The surface this binder covers is a stretch of helices on a TIGR02444 family protein from Congregibacter, where oily side chains lie among charged ones. The structures and binding effects described here are model predictions, and experiments might show otherwise.

The target sequence is MDAGEQTNNREEDTPRADLWRFAVGVYGNPGVAEACLSAQQRWGIDVNLLLYACWCVRRGGCLTPDDLRRAEERCRSWREGVVLPLRGQREQWRDASECRADYEAIKDLELQAERRQLEFLADLFAQDHGSDPVIRSAAQAPAGHLDEQLKELAKHYCLEEDAFADFSAAVLKA

The starting design, a 74-residue minibinder, is MDEEWEEFEEEVKELLEIMKGKDEELKEILSRVWSLAKSSYKDLKSKGSDDLNKLLKVYKTITKPIAEEFKELQ

The predicted pose of the binder on its target:
């Protein structure tokens, strides 16, 4: 029902759809949600930026330090002004038994706002690297490239370079 | 009669109208923020809660980046 929007019928091949599919798939792998939660709690990182970096490698690209800075800046207003406040309100309602319907509504809204953030990133990638899915038919991204990308992300957050090493293994199993 | 709430309500309704047919996903997000704000406002007002102004500020703060994102898309 939502397909025939614009140019043609290949919406499932768009960078937006591909990134969302990737994010959902990786997050569904055993241990990934726990690793993401741990990284958020320990270091305050943006899991969407982490997923974006992994996805870029899968598509045959890489994010330089400047690319990571631009991606984070692109998302800052939305994440700080929409995503995180919704999450904070959801967490306040989690233990309020009389607010169950509001909790479910804001939980779904938070997820929708996170998807929108990923769409900002997908658009940024397509602007810089084109829309063609160069490696969509390929079975895997090069493992060494993913490790190097995650070291760069760790550096971006001023963390030890192996901070995301366990996440790299979880992504490759997707 | 809460003037700040009425100003917020008018702003949101104007934004929803100009978003119609242009960015339906952003419009849906704003609409759902608005639904939650209405529910929260009615609940706190009926209880006479001092938190009403704090809650209004939270939802106004969320609305601003949504409006800014829409304006950048034009």
């Amino acid at each position: 029902m939502d397909a025939g929007e614009q140019t043609n019928n290949r919406e499932e091949d768009t960078p937006r759809a591909d990134l969302w599919r990737f994010a959902v798939g990786v997050y569904g792998n055993p241990g990934v949600a726990e690793a993401c939660l741990s990284a958020q709690q320990r270091w305050g990182i943006d899991v969407n930026l982490l997923l974006y970096a992994c996805w870029c490698v899968r598509r045959g690209g890489c994010l330089t330090p400047d690319d990571l800075r631009r991606a984070e800046e692109r998302c800052r207003s939305w994440r700080e002004g929409v995503v995180l406040p919704l999450r904070g309100q959801r967490e306040q309602w989690r233990d309020a038994s009389e607010c169950r319907a509001d909790y479910e509504a804001i939980k779904d809204l938070e997820l929708q706002a996170e998807r929108r953030q990923l769409e900002f990133l997908a658009d940024l990638f397509a602007q810089d690297h084109g829309s063609d899915p160069v490696i969509r038919s390929a079975a895997q991204a090069p493992a060494g490239h993913l490790d190097e990308q995650l070291k760069e992300l760790a550096k971006h957050y001023c963390l030890e370079e192996d901070a995301f090493a366990d996440f790299s293994a979880a992504v490759l199993k997707a | 009669m809460d003037e700040e709430w009425e100003e917020f309500e008018e702003e949101v309704k104007e934004l929803l109208e100009i978003m119609k047919g242009k960015d339906e996903e952003l419009k849906e997000i704003l609409s759902r923020v608005w639904s939650l704000a209405k529910s929260s406002y009615k609940d706190l007002k009926s209880k006479g809660s001092d938190d009403l102004n704090k809650l209004l500020k939270v939802y106004k703060t969320i609305t601003k980046p949504i409006a800014e994102e829409f304006k950048e898309l034009q």

Every swap is made in the binder, and each candidate is compared with the best design so far.

Binder Glu28, in the second helix, hydrogen-bonds to target Gln112. Is E28D predicted to weaken binding? No, binding looks unaffected. The shorter aspartate keeps the bond, so either length seems to serve, and the starting design stays.

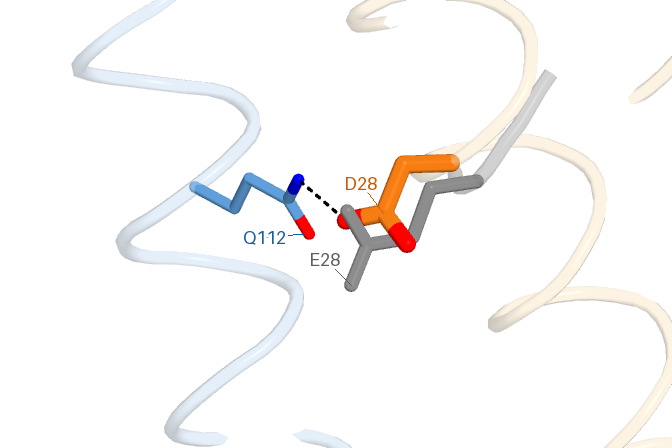
E28D near target Gln112, with the old side chain gray, the new one orange and the target's residues blue. In every panel, a dashed line is a polar contact in that particular model; the text follows the consensus of the predictions, so the two can differ.

In the same helix, Leu26 rests against target Trp78, while Val33 grazes target Leu109. Can you say whether L26E with V33A raises predicted binding? It doesn't; it lowers it sharply. No reliable bound arrangement emerges. A charge beside the tryptophan ring may be costly, though the swaps are not tested separately.

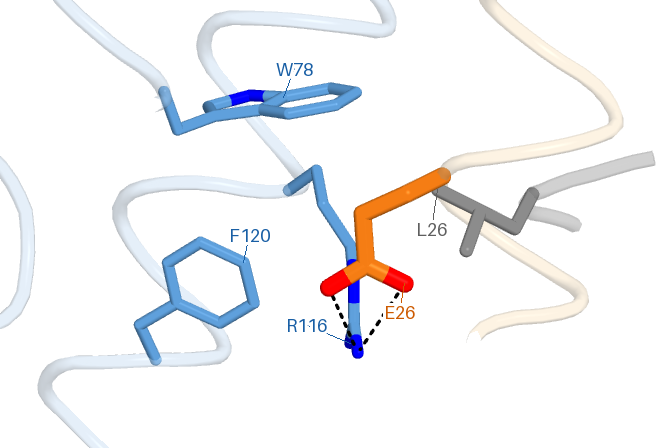
L26E with target Trp78, Arg116 and Phe120.

Binder Leu26 touches target Trp78, and binder Leu36, farther along the helix, meets target Trp93 and Ile106. Which direction does predicted binding move with L26F and L36F? Steeply downward. Phe26 adds target Arg116 and Phe120, and Phe36 adds target Ala105 and Leu109. Despite the extra contacts, one or both rings may fit poorly.

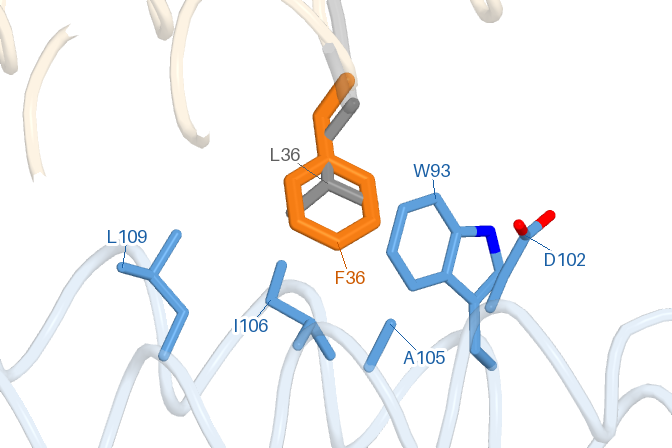
L36F with target Trp93, Ala105, Ile106 and Leu109.

Binder Arg32 lies against target Asp108 and Leu109 and hydrogen-bonds to Gln112. Does pairing R32M with L26K, at the contact with target Trp78, cost predicted affinity? Yes, a great deal is lost. The complex has no dependable placement. Lysine puts a charge at an oily contact, and methionine lacks arginine's hydrogen-bonding tip, so either could be responsible.

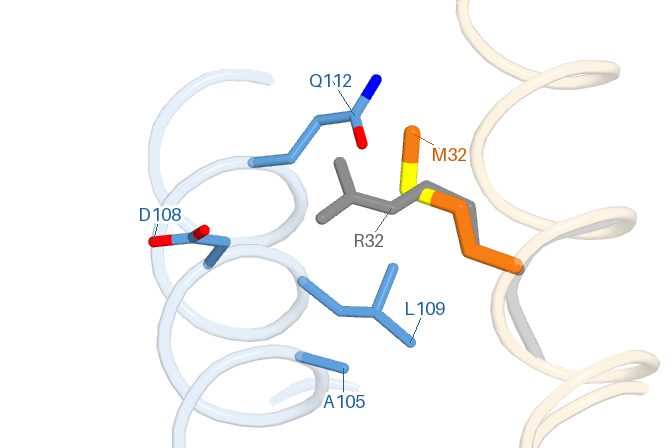
R32M, laid onto the earlier design's pose, with target Asp108, Leu109 and Gln112.

In the binder's third helix, Tyr59 brushes target Trp93 and Ile66 sits against target Trp78. Does Y59M with I66F improve predicted binding, or is it a liability? It's a liability. Met59 makes no lasting contact, while Phe66 touches target Trp78 and Val82. Binder Pro65 and Glu68 gain contacts too, so the contacts offer no clear explanation.

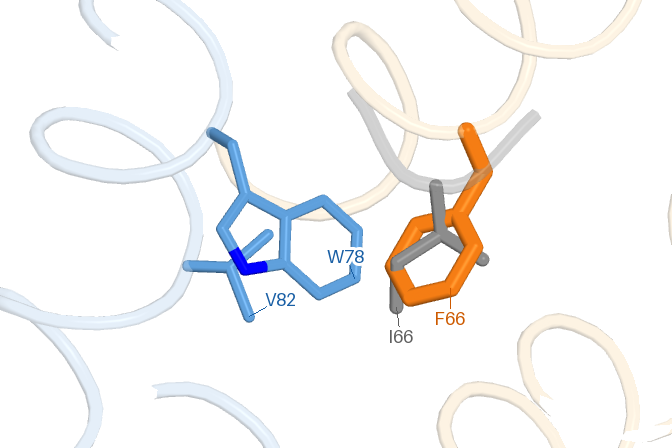
I66F with target Trp78 and Val82.

Binder Val33 only just reaches target Leu109, and binder Leu36 contacts target Trp93 and Ile106. What is the expected binding outcome of V33L with L36I? Probably improved binding. Leu33 now settles against Leu109, and Ile36 adds target Ala105 and Leu109 to the old contacts. The pair plausibly fills this hydrophobic patch more snugly, and both swaps carry forward in the best design so far.

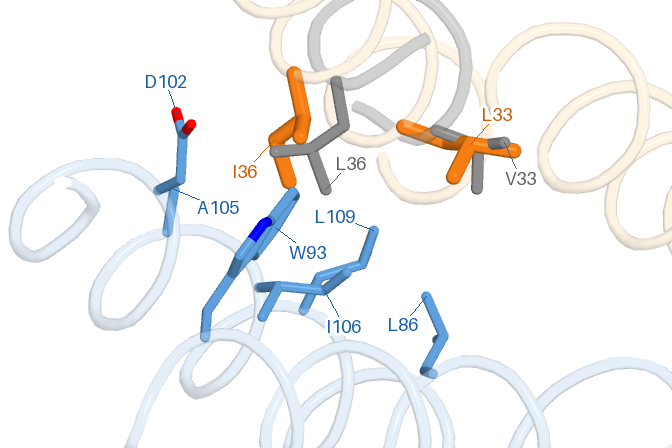
L36I and V33L with target Trp93, Ala105, Ile106 and Leu109.

Binder Leu33 leans on target Leu109, while Ile62, in the third helix, spans target Val82, Pro85 and Leu86. Are L33V and I62V together predicted to weaken binding? Yes, they are. Val33 still meets Leu109, but Val62 retains only Val82, and binder Ile29 loses Leu109. Thinner hydrophobic packing is the likely cost.

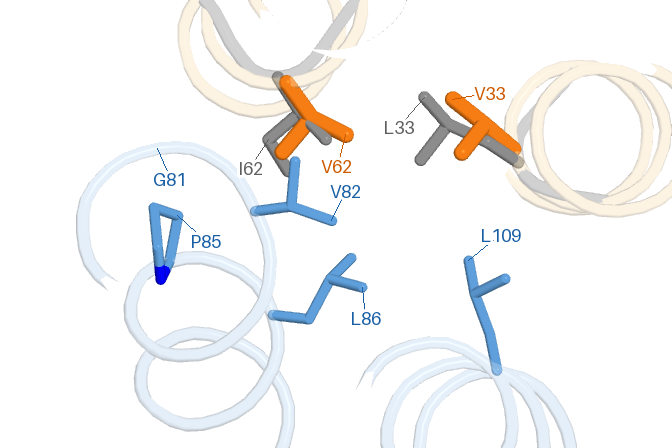
I62V and L33V with target Val82, Pro85, Leu86 and Leu109.

Binder Ile29 nestles among target Trp78, Leu109, Gln112 and Arg116. Binder Glu69, in the third helix, forms a salt bridge with target Arg74 and touches Trp78 and Phe120. Can you say whether I29M with E69K raises predicted binding? It doesn't; it lowers it greatly. Met29 trades Leu109 and Arg116 for target Ala113, and Lys69 brings a positive charge near Arg74. Repulsion and altered packing may both contribute, despite a new salt bridge from binder Arg32 to target Asp108.

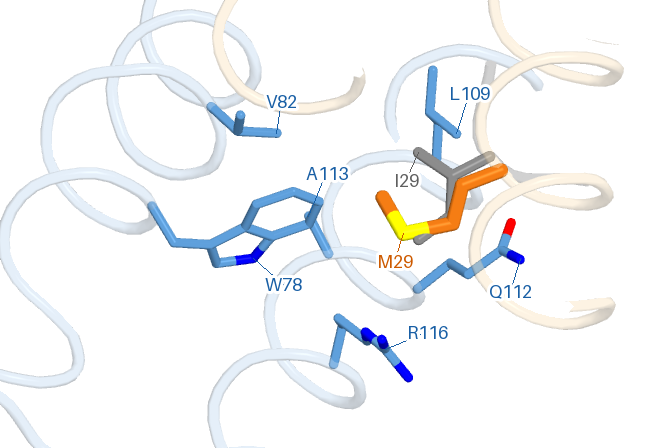
I29M with target Trp78, Leu109, Gln112, Ala113 and Arg116.

Binder Arg32 contacts target Asp108, Leu109 and Gln112, and its neighbor Leu33 shares Leu109. Which way does predicted binding move with R32H and L33I? Far downward. His32 keeps the hydrogen bond to Gln112 but loses Asp108, while Ile33 stays on Leu109. Binder Ile36 loses target Trp93 and Ile106, suggesting that the pair unsettles the helix's fit.

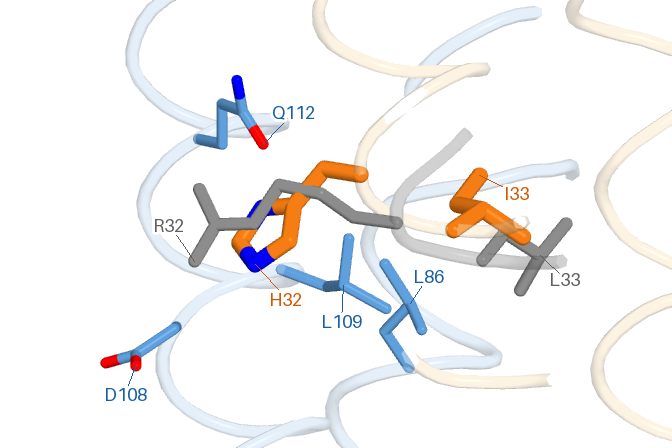
R32H and L33I with target Asp108, Leu109 and Gln112.

Binder Lys54, in the third helix, has no persistent contact with the target. Does the K54F variant lose predicted affinity? Yes, affinity is lost. The phenylalanine merely skims target Gln92. The contacts don't account for the drop, though an exposed oily ring may be unfavorable.

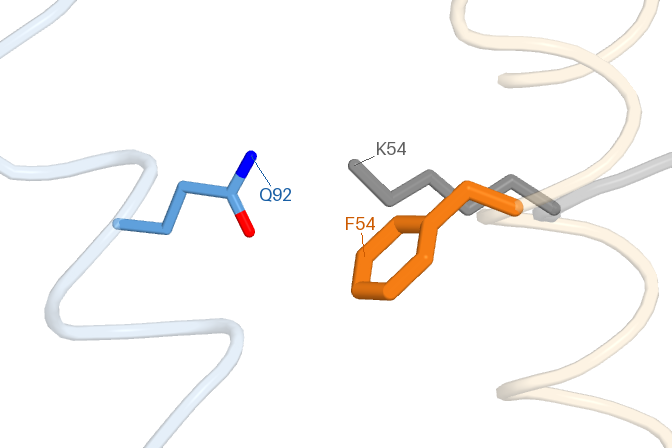
K54F with target Gln92.

Binder Pro65 lies over target Gly81 and Val82, and binder Glu69 pairs with target Arg74. Does P65L with E69Q improve predicted binding, or is it a liability? It's a serious liability. Leu65 keeps only Gly81, and Gln69 still touches target Trp78 and Phe120 but cannot form the salt bridge. Either loss could matter.

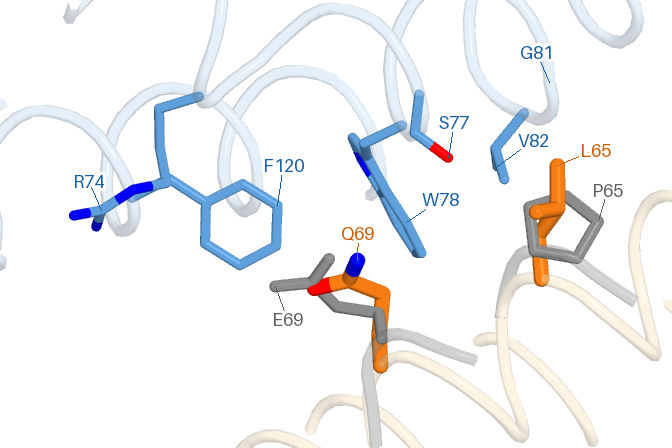
E69Q and P65L with target Arg74, Trp78, Gly81, Val82 and Phe120.

Binder Asp43, late in the second helix, makes no consistent target contact. What is the expected binding outcome of D43R? Probably stronger binding. Arg43 reaches target Glu98 and Cys99 and forms a salt bridge with Asp102. Binder Ser40 also gains target Trp93, and binder Leu55 gains target Gln89 and Trp93. A long, positive side chain apparently suits this acidic patch better than a short, negative one, and D43R joins the best design so far.

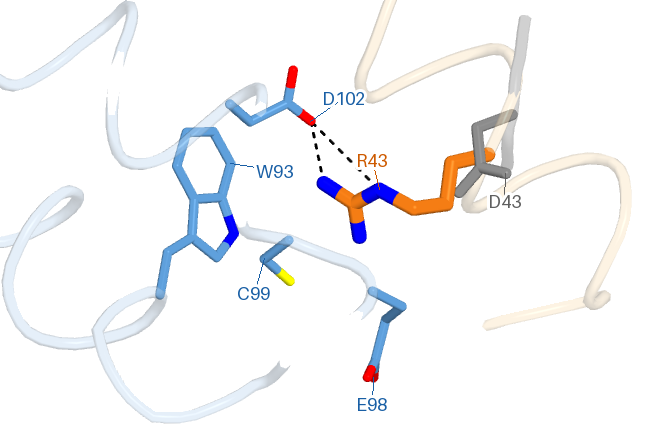
D43R with target Trp93, Glu98, Cys99 and Asp102.

Binder Glu25 forms a salt bridge with target Arg116 but also sits near the like-charged Glu119, while binder Ser39 hydrogen-bonds to target Asp102. Is E25G with S39E predicted to weaken binding? No, it looks about the same. Gly25 hardly reaches the target, and Glu39 holds no contact. Relief from repulsion may offset the lost bonds, or these may contribute little. Neither swap is kept.

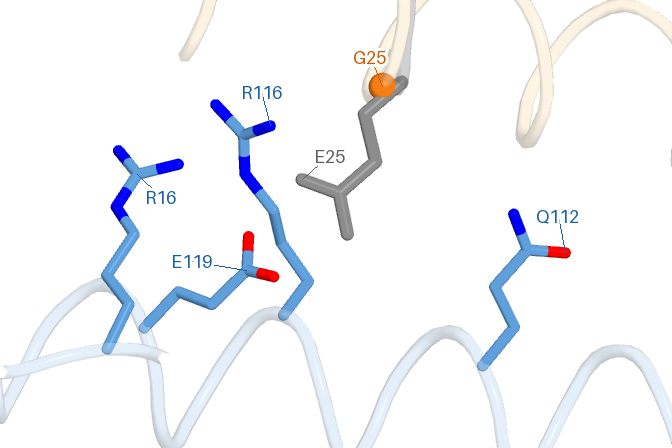
E25G with target Gln112, Arg116 and Glu119.

Binder Leu33 touches target Leu109, and binder Glu69 meets target Arg74, Trp78 and Phe120. Can you say whether L33F with E69Y raises predicted binding? It doesn't; it lowers it markedly. Phe33 stays on Leu109, while Tyr69 touches target Ser77 and Trp78 and hydrogen-bonds to Arg116. The Arg74 salt bridge is gone, and binder Leu26 and Ile29 lose Arg116, so lost charge pairing and added bulk are both suspects.

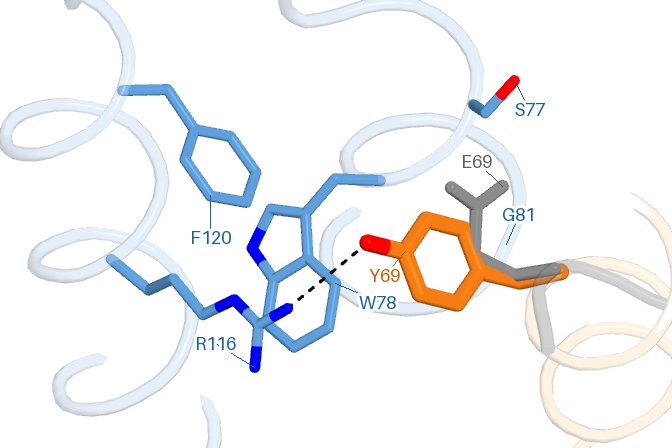
E69Y, with the old binder laid onto the new pose, near target Ser77, Trp78, Arg116 and Phe120.

Binder Leu26 now contacts target Trp78 and Arg116, and binder Leu33 rests on target Leu109. Which direction does predicted binding move with L26M and L33A? Nowhere; it stays about flat. Met26 keeps Trp78, while Ala33 scarcely meets Leu109. Methionine seems an adequate oily substitute, and close packing at position 33 looks dispensable in this pairing. The best design so far stands.

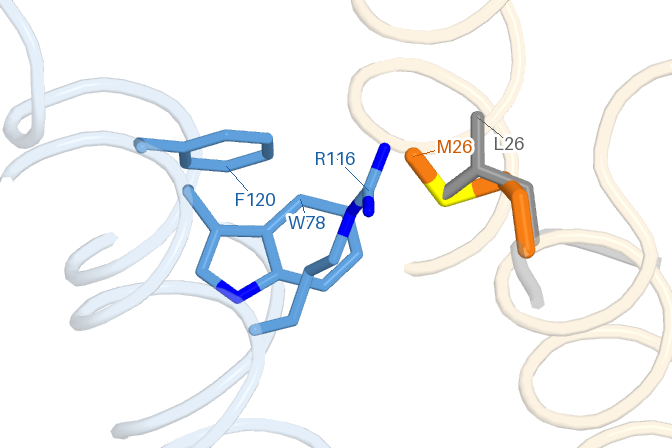
L26M with target Trp78, Arg116 and Phe120.

Binder Val58, in the third helix, lightly touches target Gln89. Does combining V58I with L33Q, at the contact with target Leu109, cost predicted affinity? Yes, much is lost. Both new residues keep those contacts, but binder Arg32, Arg43 and Leu55 each lose one. A polar amide may sit badly against Leu109, although V58I cannot be ruled out.

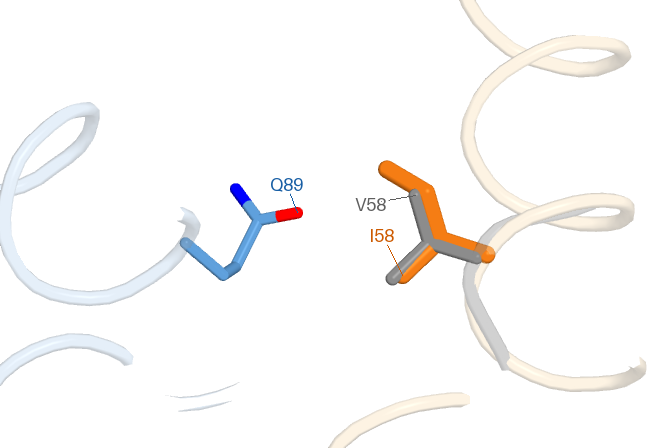
V58I with target Gln89.

Binder Ile36 fits among target Trp93, Ala105, Ile106 and Leu109. Does I36W improve predicted binding, or is it a liability? It's a major liability. Trp36 gains target Gln89 but gives up Ala105 and Leu109, and binder Arg32, Ser40 and Arg43 lose contacts too. The double ring is probably too large for this site.

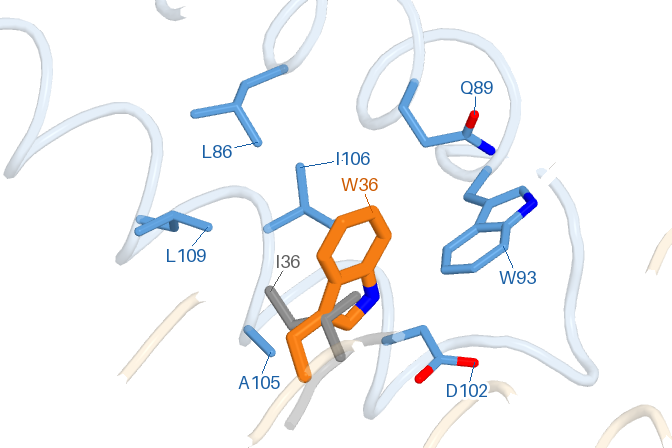
I36W with target Gln89, Trp93, Ala105, Ile106 and Leu109.

The best design overall carries V33L, L36I and D43R. It is predicted to bind far better than the start, with a confidently modelled interface.

Its sequence is MDEEWEEFEEEVKELLEIMKGKDEELKEILSRLWSIAKSSYKRLKSKGSDDLNKLLKVYKTITKPIAEEFKELQ

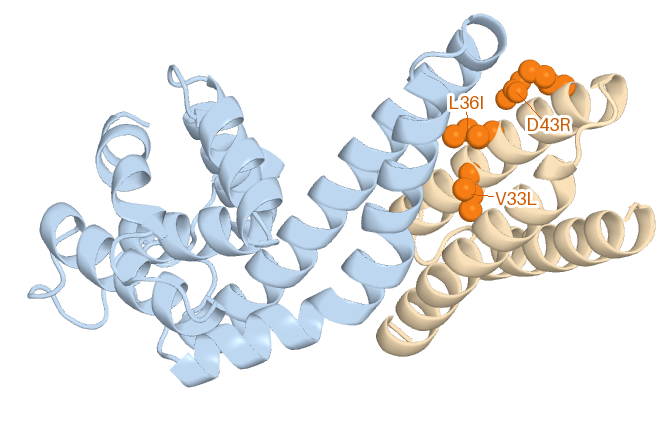
The final complex, with the target pale blue, the binder pale orange and the side chains that differ from the start as orange spheres.

For this target, the predictions favor medium-sized hydrophobic side chains at the center of the interface: binder Leu26, Ile29 and Ile66 around target Trp78, binder Ile36 between target Trp93 and Leu109, and binder Ile62 and Pro65 over target Val82. Position 33 takes leucine, though alanine is tolerated alongside Met26.

Around that core, they favor complementary polar groups: binder Arg43 at target Glu98 and Asp102, binder Glu69 at target Arg74, and binder Arg32 at target Asp108 and Gln112. The binder's polar contacts at positions 25, 28 and 39 seem more forgiving.

The predictions argue against tryptophan at binder position 36 and phenylalanine at 54. Less certainly, since these swaps come in pairs, they discourage charge at 26, glutamine at 33, aromatic rings elsewhere in the core, a smaller side chain at 62, and replacing Arg32 or Glu69.